# Designing a minibinder for a strand surface of neuronal cell adhesion molecule

How does a small protein grip a surface made largely of β-strands and short side chains? This site on a fibronectin type-III domain of human neuronal cell adhesion molecule places a run of alanines beside threonine, asparagine and serine. A binder must cover the nonpolar patch while offering hydrogen bonds to the polar groups it shields from water.

Target sequence: QAVNPRISNLTAAAAETYANISWEYEGPEHVNFYVEYGVAGSKEEWRKEIVNGSRSFFGLKGLMPGTAYKVRVGAVGDSGFVSSEDVFETGPA

Starting binder, 87 residues: SRLRPDDEVTVTARVEDERGERDVEVTFRPGDADPPLRTAYLNFRRAMLRLIERGPDGVTEDDWREVKAVKAELRRAARERLERARQ

The predicted pose of the binder on its target:
Amino acid sequence: QAVNPRISNLTAAAAETYANISWEYEGPEHVNFYVEYGVAGSKEEWRKEIVNGSRSFFGLKGLMPGTAYKVRVGAVGDSGFVSSEDVFETGPA
Amino acid sequence: SRLRPDDEVTVTARVEDERGERDVEVTFRPGDADPPLRTAYLNFRRAMLRLIERGPDGVTEDDWREVKAVKAELRRAARERLERARQ
């Protein structure tokens, strides 16, 4: 009986220089989450963080105010990689 | 910010028809919304603002559980508004 892993309901609450994000995960236990984020539309390499699989939320720090960010949360499951993406804007300076 | 109460807000509502489930965007101004939708939005906004107040290191799983619950209620209220408009 295979489990089809899914990441869903990615939600961001953004302040001026940080954002709290969370997601829902359905799938095998004992995975880690890969949180990647960067300025939307930028050619710069994204920041990457690893979050223990026991948690489904993370605080993004060091963000620029008044800026659109793209965030992607992914996990490696038995059937391959799954991910979810969202865009949020930080508050003005 | 999506937390401003006087701006237009867009919420994705899951609707079901003869072809199955699909996502539809519902856009509204909270001040113009019918009372159930306005109330659900204000509850969601309040929960999201609480997360911001906790900072990037102070948020708990319970905080997010509440946000997800009120988000689900907001999506339900948006779906119900959409369904009433179709009658």

The binder's first helix lays M48, L51 and I52 over target A13 and its neighbors. In the following loop, P56 touches target Y18 and K61, and D57 forms a salt bridge with that lysine. The second helix presents E61, W64, K68 and K71 to a region spanning target F57, S22 and N9.

All structures and outcomes here are computed predictions, not measurements. Each variant is built on and compared with the best design so far, called the reference.

## The two helices

I52M/E61D scores far below the starting design. Binder I52 had covered target A13, A14 and A15, while E61 lay against target F57. The variant cannot be placed reliably on the target, so its contacts cannot show whether the longer methionine or the shorter aspartate is responsible.

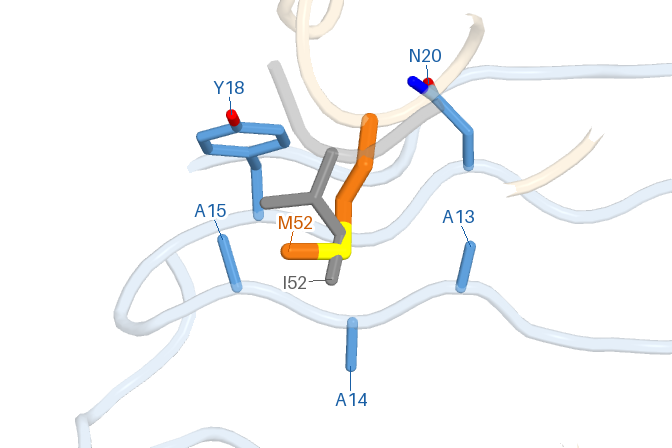
I52M beside target A13, A14, A15 and Y18, with the old side chain gray, the new one orange and target residues blue. Dashes in these pictures mark polar contacts in a single prediction; the text counts only contacts that most of the models share.

M48L/W64H is predicted to improve binding and becomes the reference. Leucine keeps target A13 but releases T11, which binder F44 now touches. Histidine trades tryptophan's broad coverage for a hydrogen bond to target S22 and packing against S56 and F57. Either substitution could supply the gain.

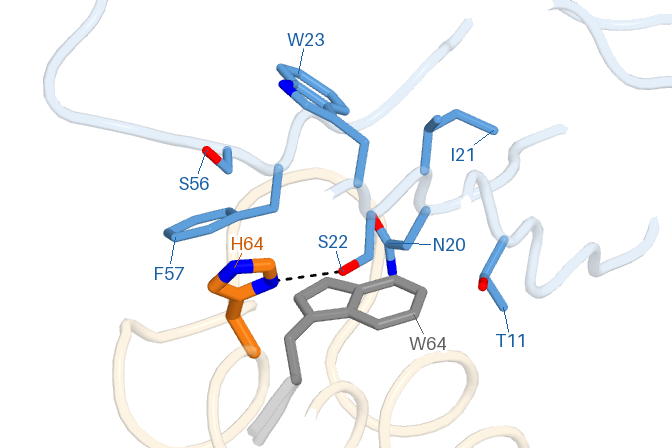
W64H among target T11, N20, S22, S56 and F57.

With E8L/H64W, predicted affinity falls. Binder position 8 has no lasting target contact in either form. Tryptophan again reaches target T11, N20 and I21, but binder V59 leaves target F57, and binder R75 loses its hydrogen bond to target N9. Wider coverage by one residue need not mean a better interface.

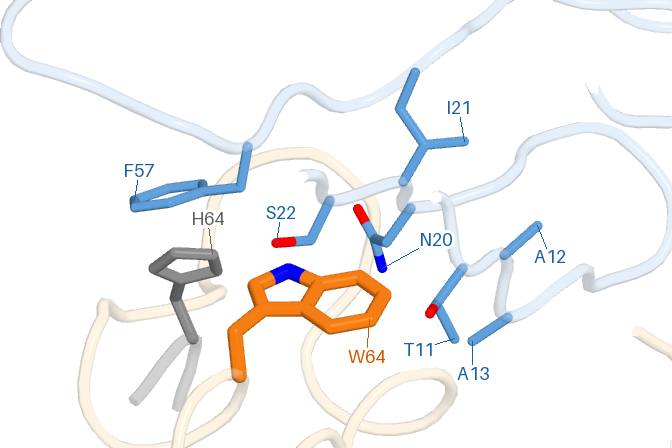
H64W beside target T11, N20, I21, S22 and F57.

G55R/K71R is expected to hurt greatly, and no dependable binding arrangement emerges. The backbone of binder G55 had hydrogen-bonded to target N20, and K71 to target T11 and the L10 backbone. The loop may need glycine's conformational freedom, or arginine's broad tip may fit poorly in place of lysine's.

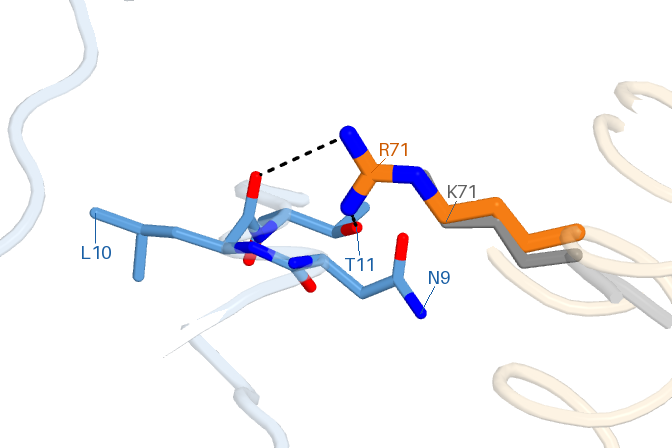
K71R next to target N9, L10 and T11.

I52V/H64W/K68Y scores above the reference, and all three substitutions are carried forward with L48. Valine adds target A15 to the alanines covered, and tryptophan regains its wide footprint. Where K68 simply rested against target E24, tyrosine packs on N9, T11 and S22 and hydrogen-bonds to T11, S22 and the backbone of N9, S22 and W23. A ring bearing a hydroxyl plausibly suits this polar surface, although its contribution is not isolated.

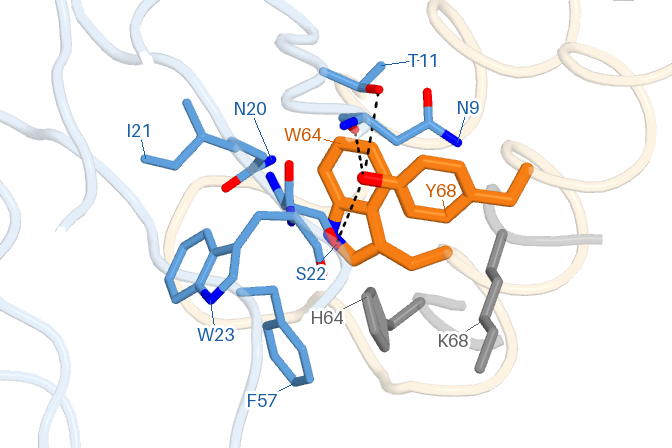
H64W/K68Y with target N9, T11, N20, S22, W23 and F57.

## The connecting loop and the alanine patch

Predicted affinity falls sharply with P56K/K71H, which has no convincing placement. Lysine replaces a proline that lay on target Y18 and K61, possibly bringing like charges together. Histidine may also be too short to preserve the hydrogen bonds from binder K71 to target N9 and T11.

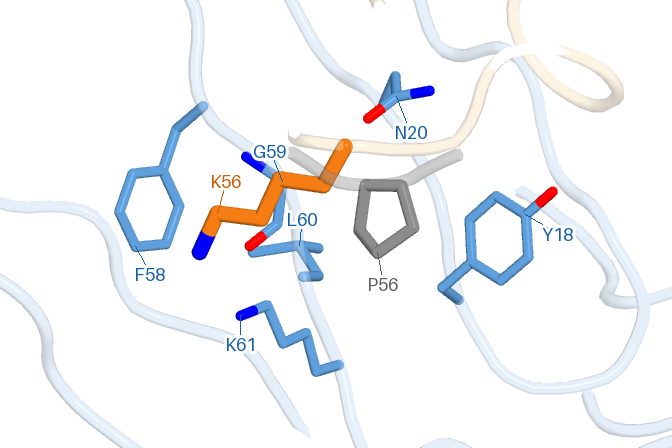
P56K, overlaid on the earlier design's pose, near target Y18 and K61.

L48D/P56D likewise scores far below the reference and finds no reliable fit. Two nonpolar residues, one against target A13 and the other against Y18 and K61, become acids. The cost of stripping water from carboxylates may outweigh any attraction to the target lysine.

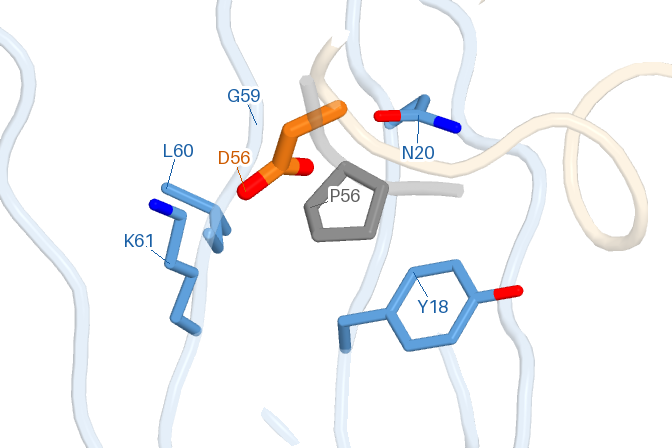
P56D, laid onto the earlier design's pose, beside target Y18, G59 and K61.

F44L/L51T/V67A is predicted to impair binding severely. Threonine exchanges packing on target A13 for packing and hydrogen bonds at N20, while the smaller residues at 44 and 67 make little or no contact with target T11. The binder shifts and gains salt bridges to target R6 and E26, but these new polar contacts apparently cannot compensate for the disturbed fit.

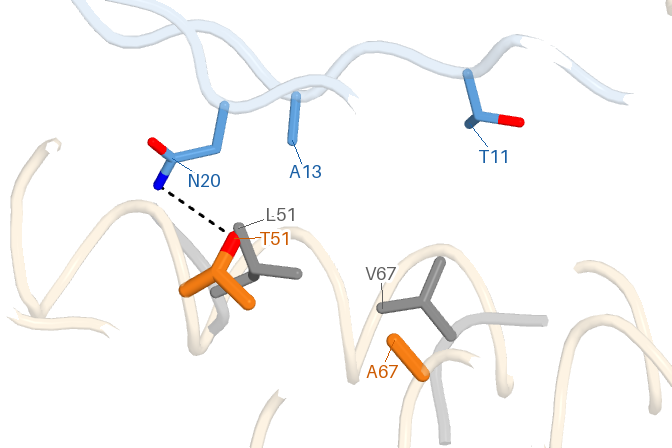
L51T/V67A with target T11, A13 and N20.

S1P/L48F is expected to hurt badly, leaving the binding mode uncertain. Binder S1 had only grazed target E89, whereas L48 sat directly on target A13. Crowding by the rigid phenyl ring is one reasonable explanation.

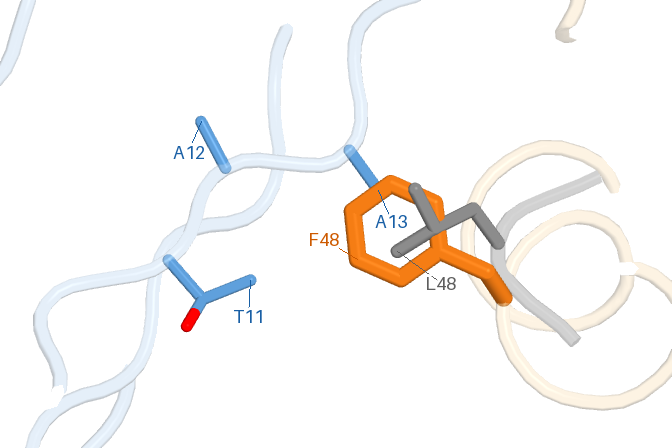
L48F facing target T11, A12 and A13.

## The polar surface under the second helix

S1H/Y68S scores far below the reference. H1 makes no steady contact, and S68 merely brushes target E24, giving up tyrosine's hydrogen bonds. Binder W64 also loses target T11, N20 and I21. A hydroxyl seems insufficient without a ring to extend its reach and perhaps support the neighboring tryptophan.

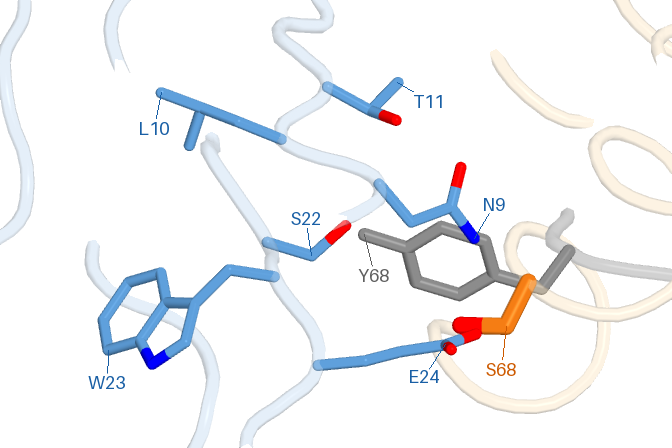
Y68S near target N9, T11, S22, W23 and E24.

For Y68W/K71F, predicted affinity drops steeply and no trustworthy complex results. The tyrosine hydroxyl and lysine amine are both removed from the region around target N9 and T11. Bulky aromatic replacements probably offer these polar residues too few partners.

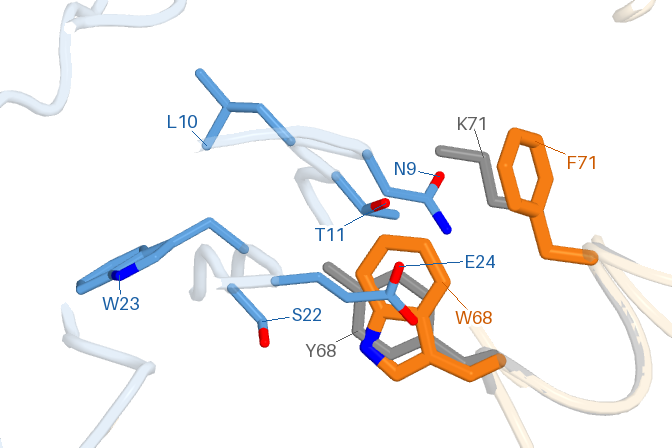
Y68W/K71F, superimposed on the earlier design's pose, with target N9, T11, S22 and W23.

L48E/W64F/Y68F is predicted to impair binding greatly, again without a settled placement. It puts a charge where leucine met target A13, shrinks the ring at binder position 64 and removes the hydroxyl at 68. Any of these could be costly, so the hydroxyl's own value remains unresolved.

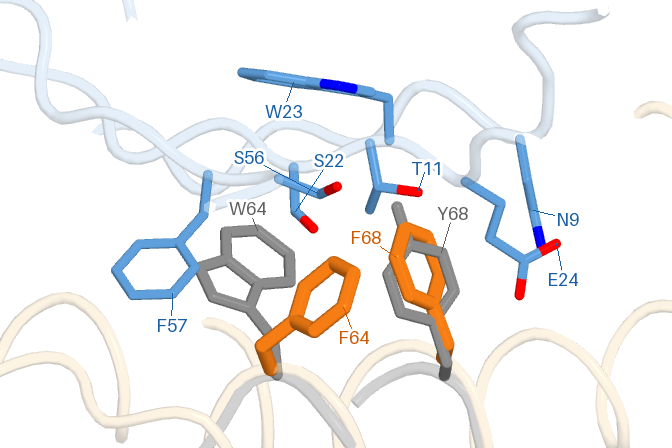
W64F/Y68F, overlaid on the earlier design's pose, near target N9, T11, S22 and F57.

## Around target N20 and K61

Predicted affinity rises with the binder substitutions A13V/L51I, and both enter the reference. Binder position 13 lies in a strand and has no steady target contact before or after. Isoleucine keeps target A13 and adds packing and a backbone hydrogen bond to N20. Branching nearer the backbone may fit this spot better, though V13 could contribute through the binder's fold.

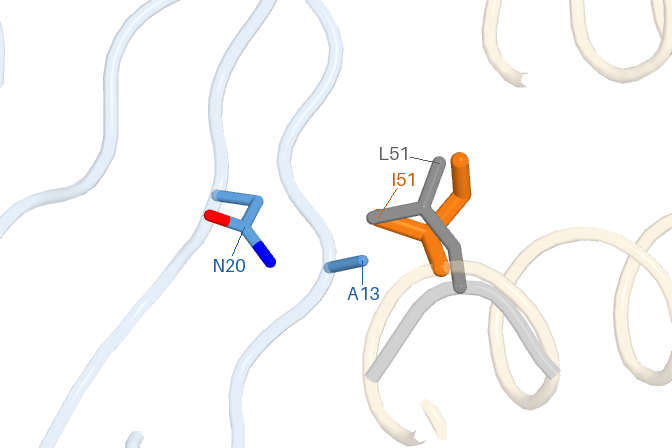
L51I beside target A13 and N20.

R4L/P56V/V59A scores far below this new reference. Binder position 4 stays without steady contact. V56 retains target Y18 and K61 and adds G59, but A59 loses valine's packing on target N20, and the binder shifts. Losing that packing or proline's rigidity may unsettle the loop.

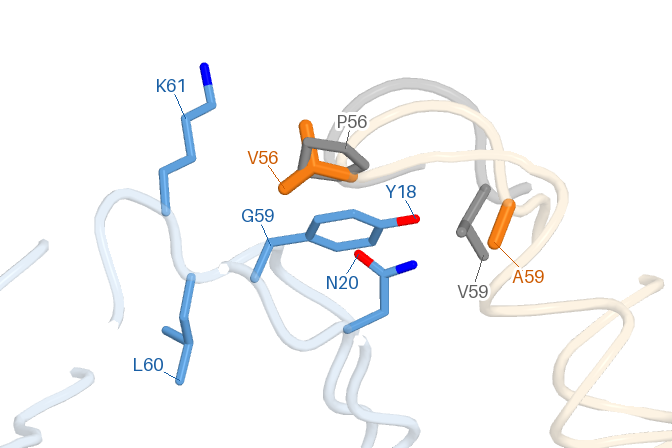
P56V/V59A with target Y18, N20, G59 and K61.

I51M/D57E/V59I is expected to hurt severely and yields no reliable arrangement. Binder I51 and V59 had both touched target N20, while D57 paired with target K61. Each substitution preserves chemical character but adds length, which suggests limited room in this region.

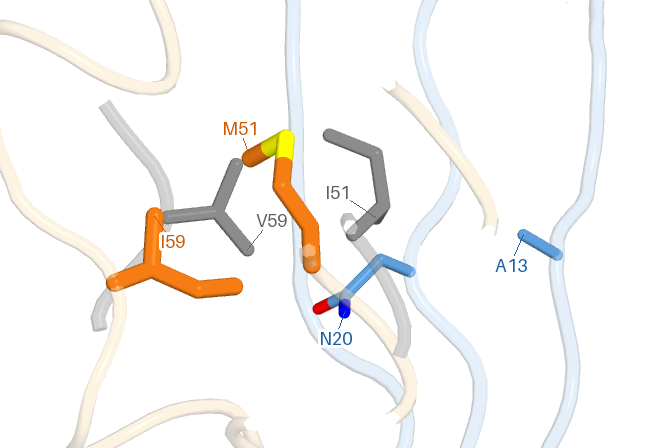
I51M/V59I near target A13 and N20.

## Across the interface, from target K61 to N9

With R14W/D57T/Y68H, predicted affinity falls a long way. W14 removes a positive charge near target R6, but T57 gives up the salt bridge to target K61. Histidine still hydrogen-bonds to target N9 and S22, yet covers much less than tyrosine. Any relief of repulsion appears outweighed.

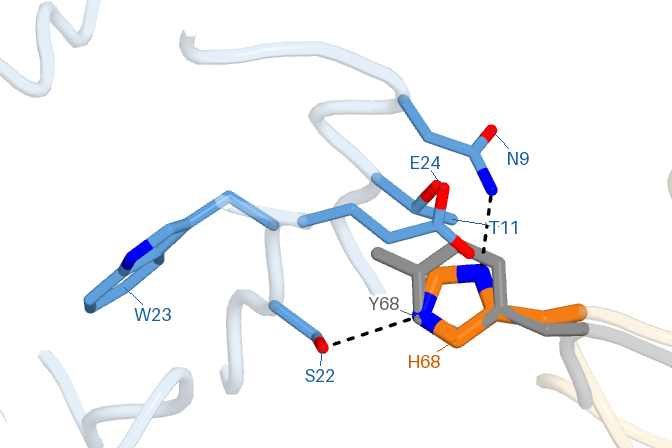
Y68H among target N9, T11, S22, W23 and E24.

S1D/P56F scores far below the reference. Binder position 1 has no lasting contact, while phenylalanine spreads over target Y18, G59, L60 and K61. The binder's D57 salt bridge and the backbone hydrogen bond from I51 to target N20 both disappear, suggesting that the ring is accommodated at its neighbors' expense.

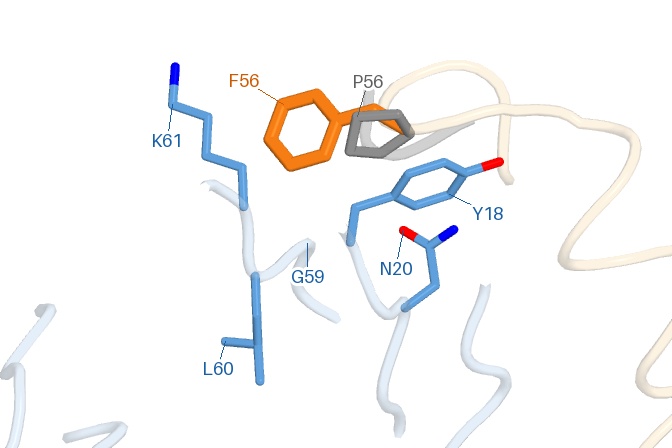
P56F against target Y18, G59, L60 and K61.

I51L/K71Q is predicted to impair binding greatly. Leucine keeps the backbone hydrogen bond to target N20 but no longer packs against it. Glutamine bonds to target N9 but not T11, and binder Y68 also loses its packing on T11. These modest-looking losses may together explain the large effect.

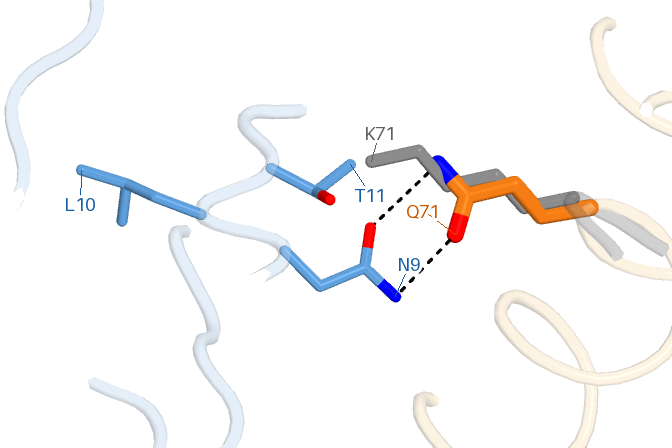
K71Q beside target N9, L10 and T11.

V13A/Y68R scores below the reference. Binder position 13 again makes no steady contact. Arginine retains a hydrogen bond to target S22 and packing on E24 but lacks tyrosine's bonds to the target backbone, and binder R75 loses target N9. A flexible chain seems only a partial substitute for the ring.

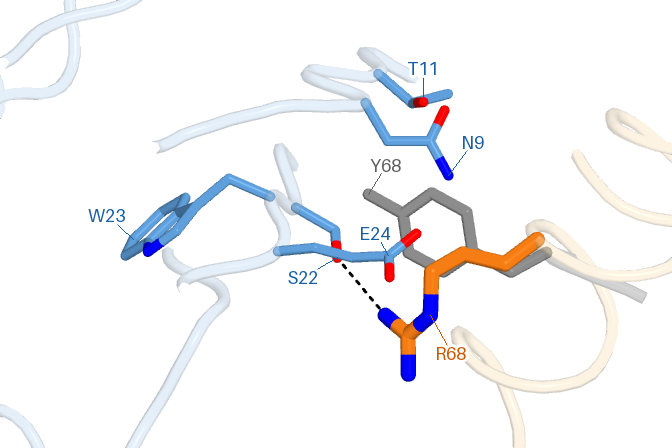
Y68R with target N9, S22, W23 and E24.

## What this target wants from a binder

The best design is the A13V/L51I variant, which carries A13V/M48L/L51I/I52V/K68Y relative to the start and scores far above it.

Final sequence: SRLRPDDEVTVTVRVEDERGERDVEVTFRPGDADPPLRTAYLNFRRALLRIVERGPDGVTEDDWREVYAVKAELRRAARERLERARQ

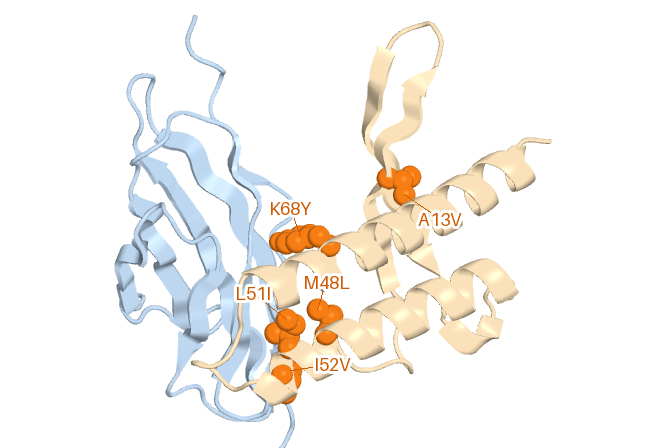
The whole final complex, with the target pale blue, the binder pale orange and side chains that differ from the start shown as orange spheres.

The predictions favor moderately sized aliphatic side chains over the target's alanine patch: binder L48, I51 and V52, with I51 also reaching target N20. In the loop, they favor keeping G55 for its backbone hydrogen bond, P56 against target Y18, D57 paired with target K61, and V59 against target N20.

On the second helix, they favor aromatic coverage combined with hydrogen bonding. Binder Y68 engages the target backbone at N9, S22 and W23, while K71 bonds to target N9 and T11 and R75 to N9. W64 spans target T11 to F57 alongside Y68, although histidine also serves at 64 in an earlier reference.

The predictions discourage acids or a bulky ring at binder position 48, replacement of P56, Y68 or K71, and new contacts gained at the cost of existing ones around target N20 and T11. Because the substitutions come in groups, these preferences are best supported as a combination.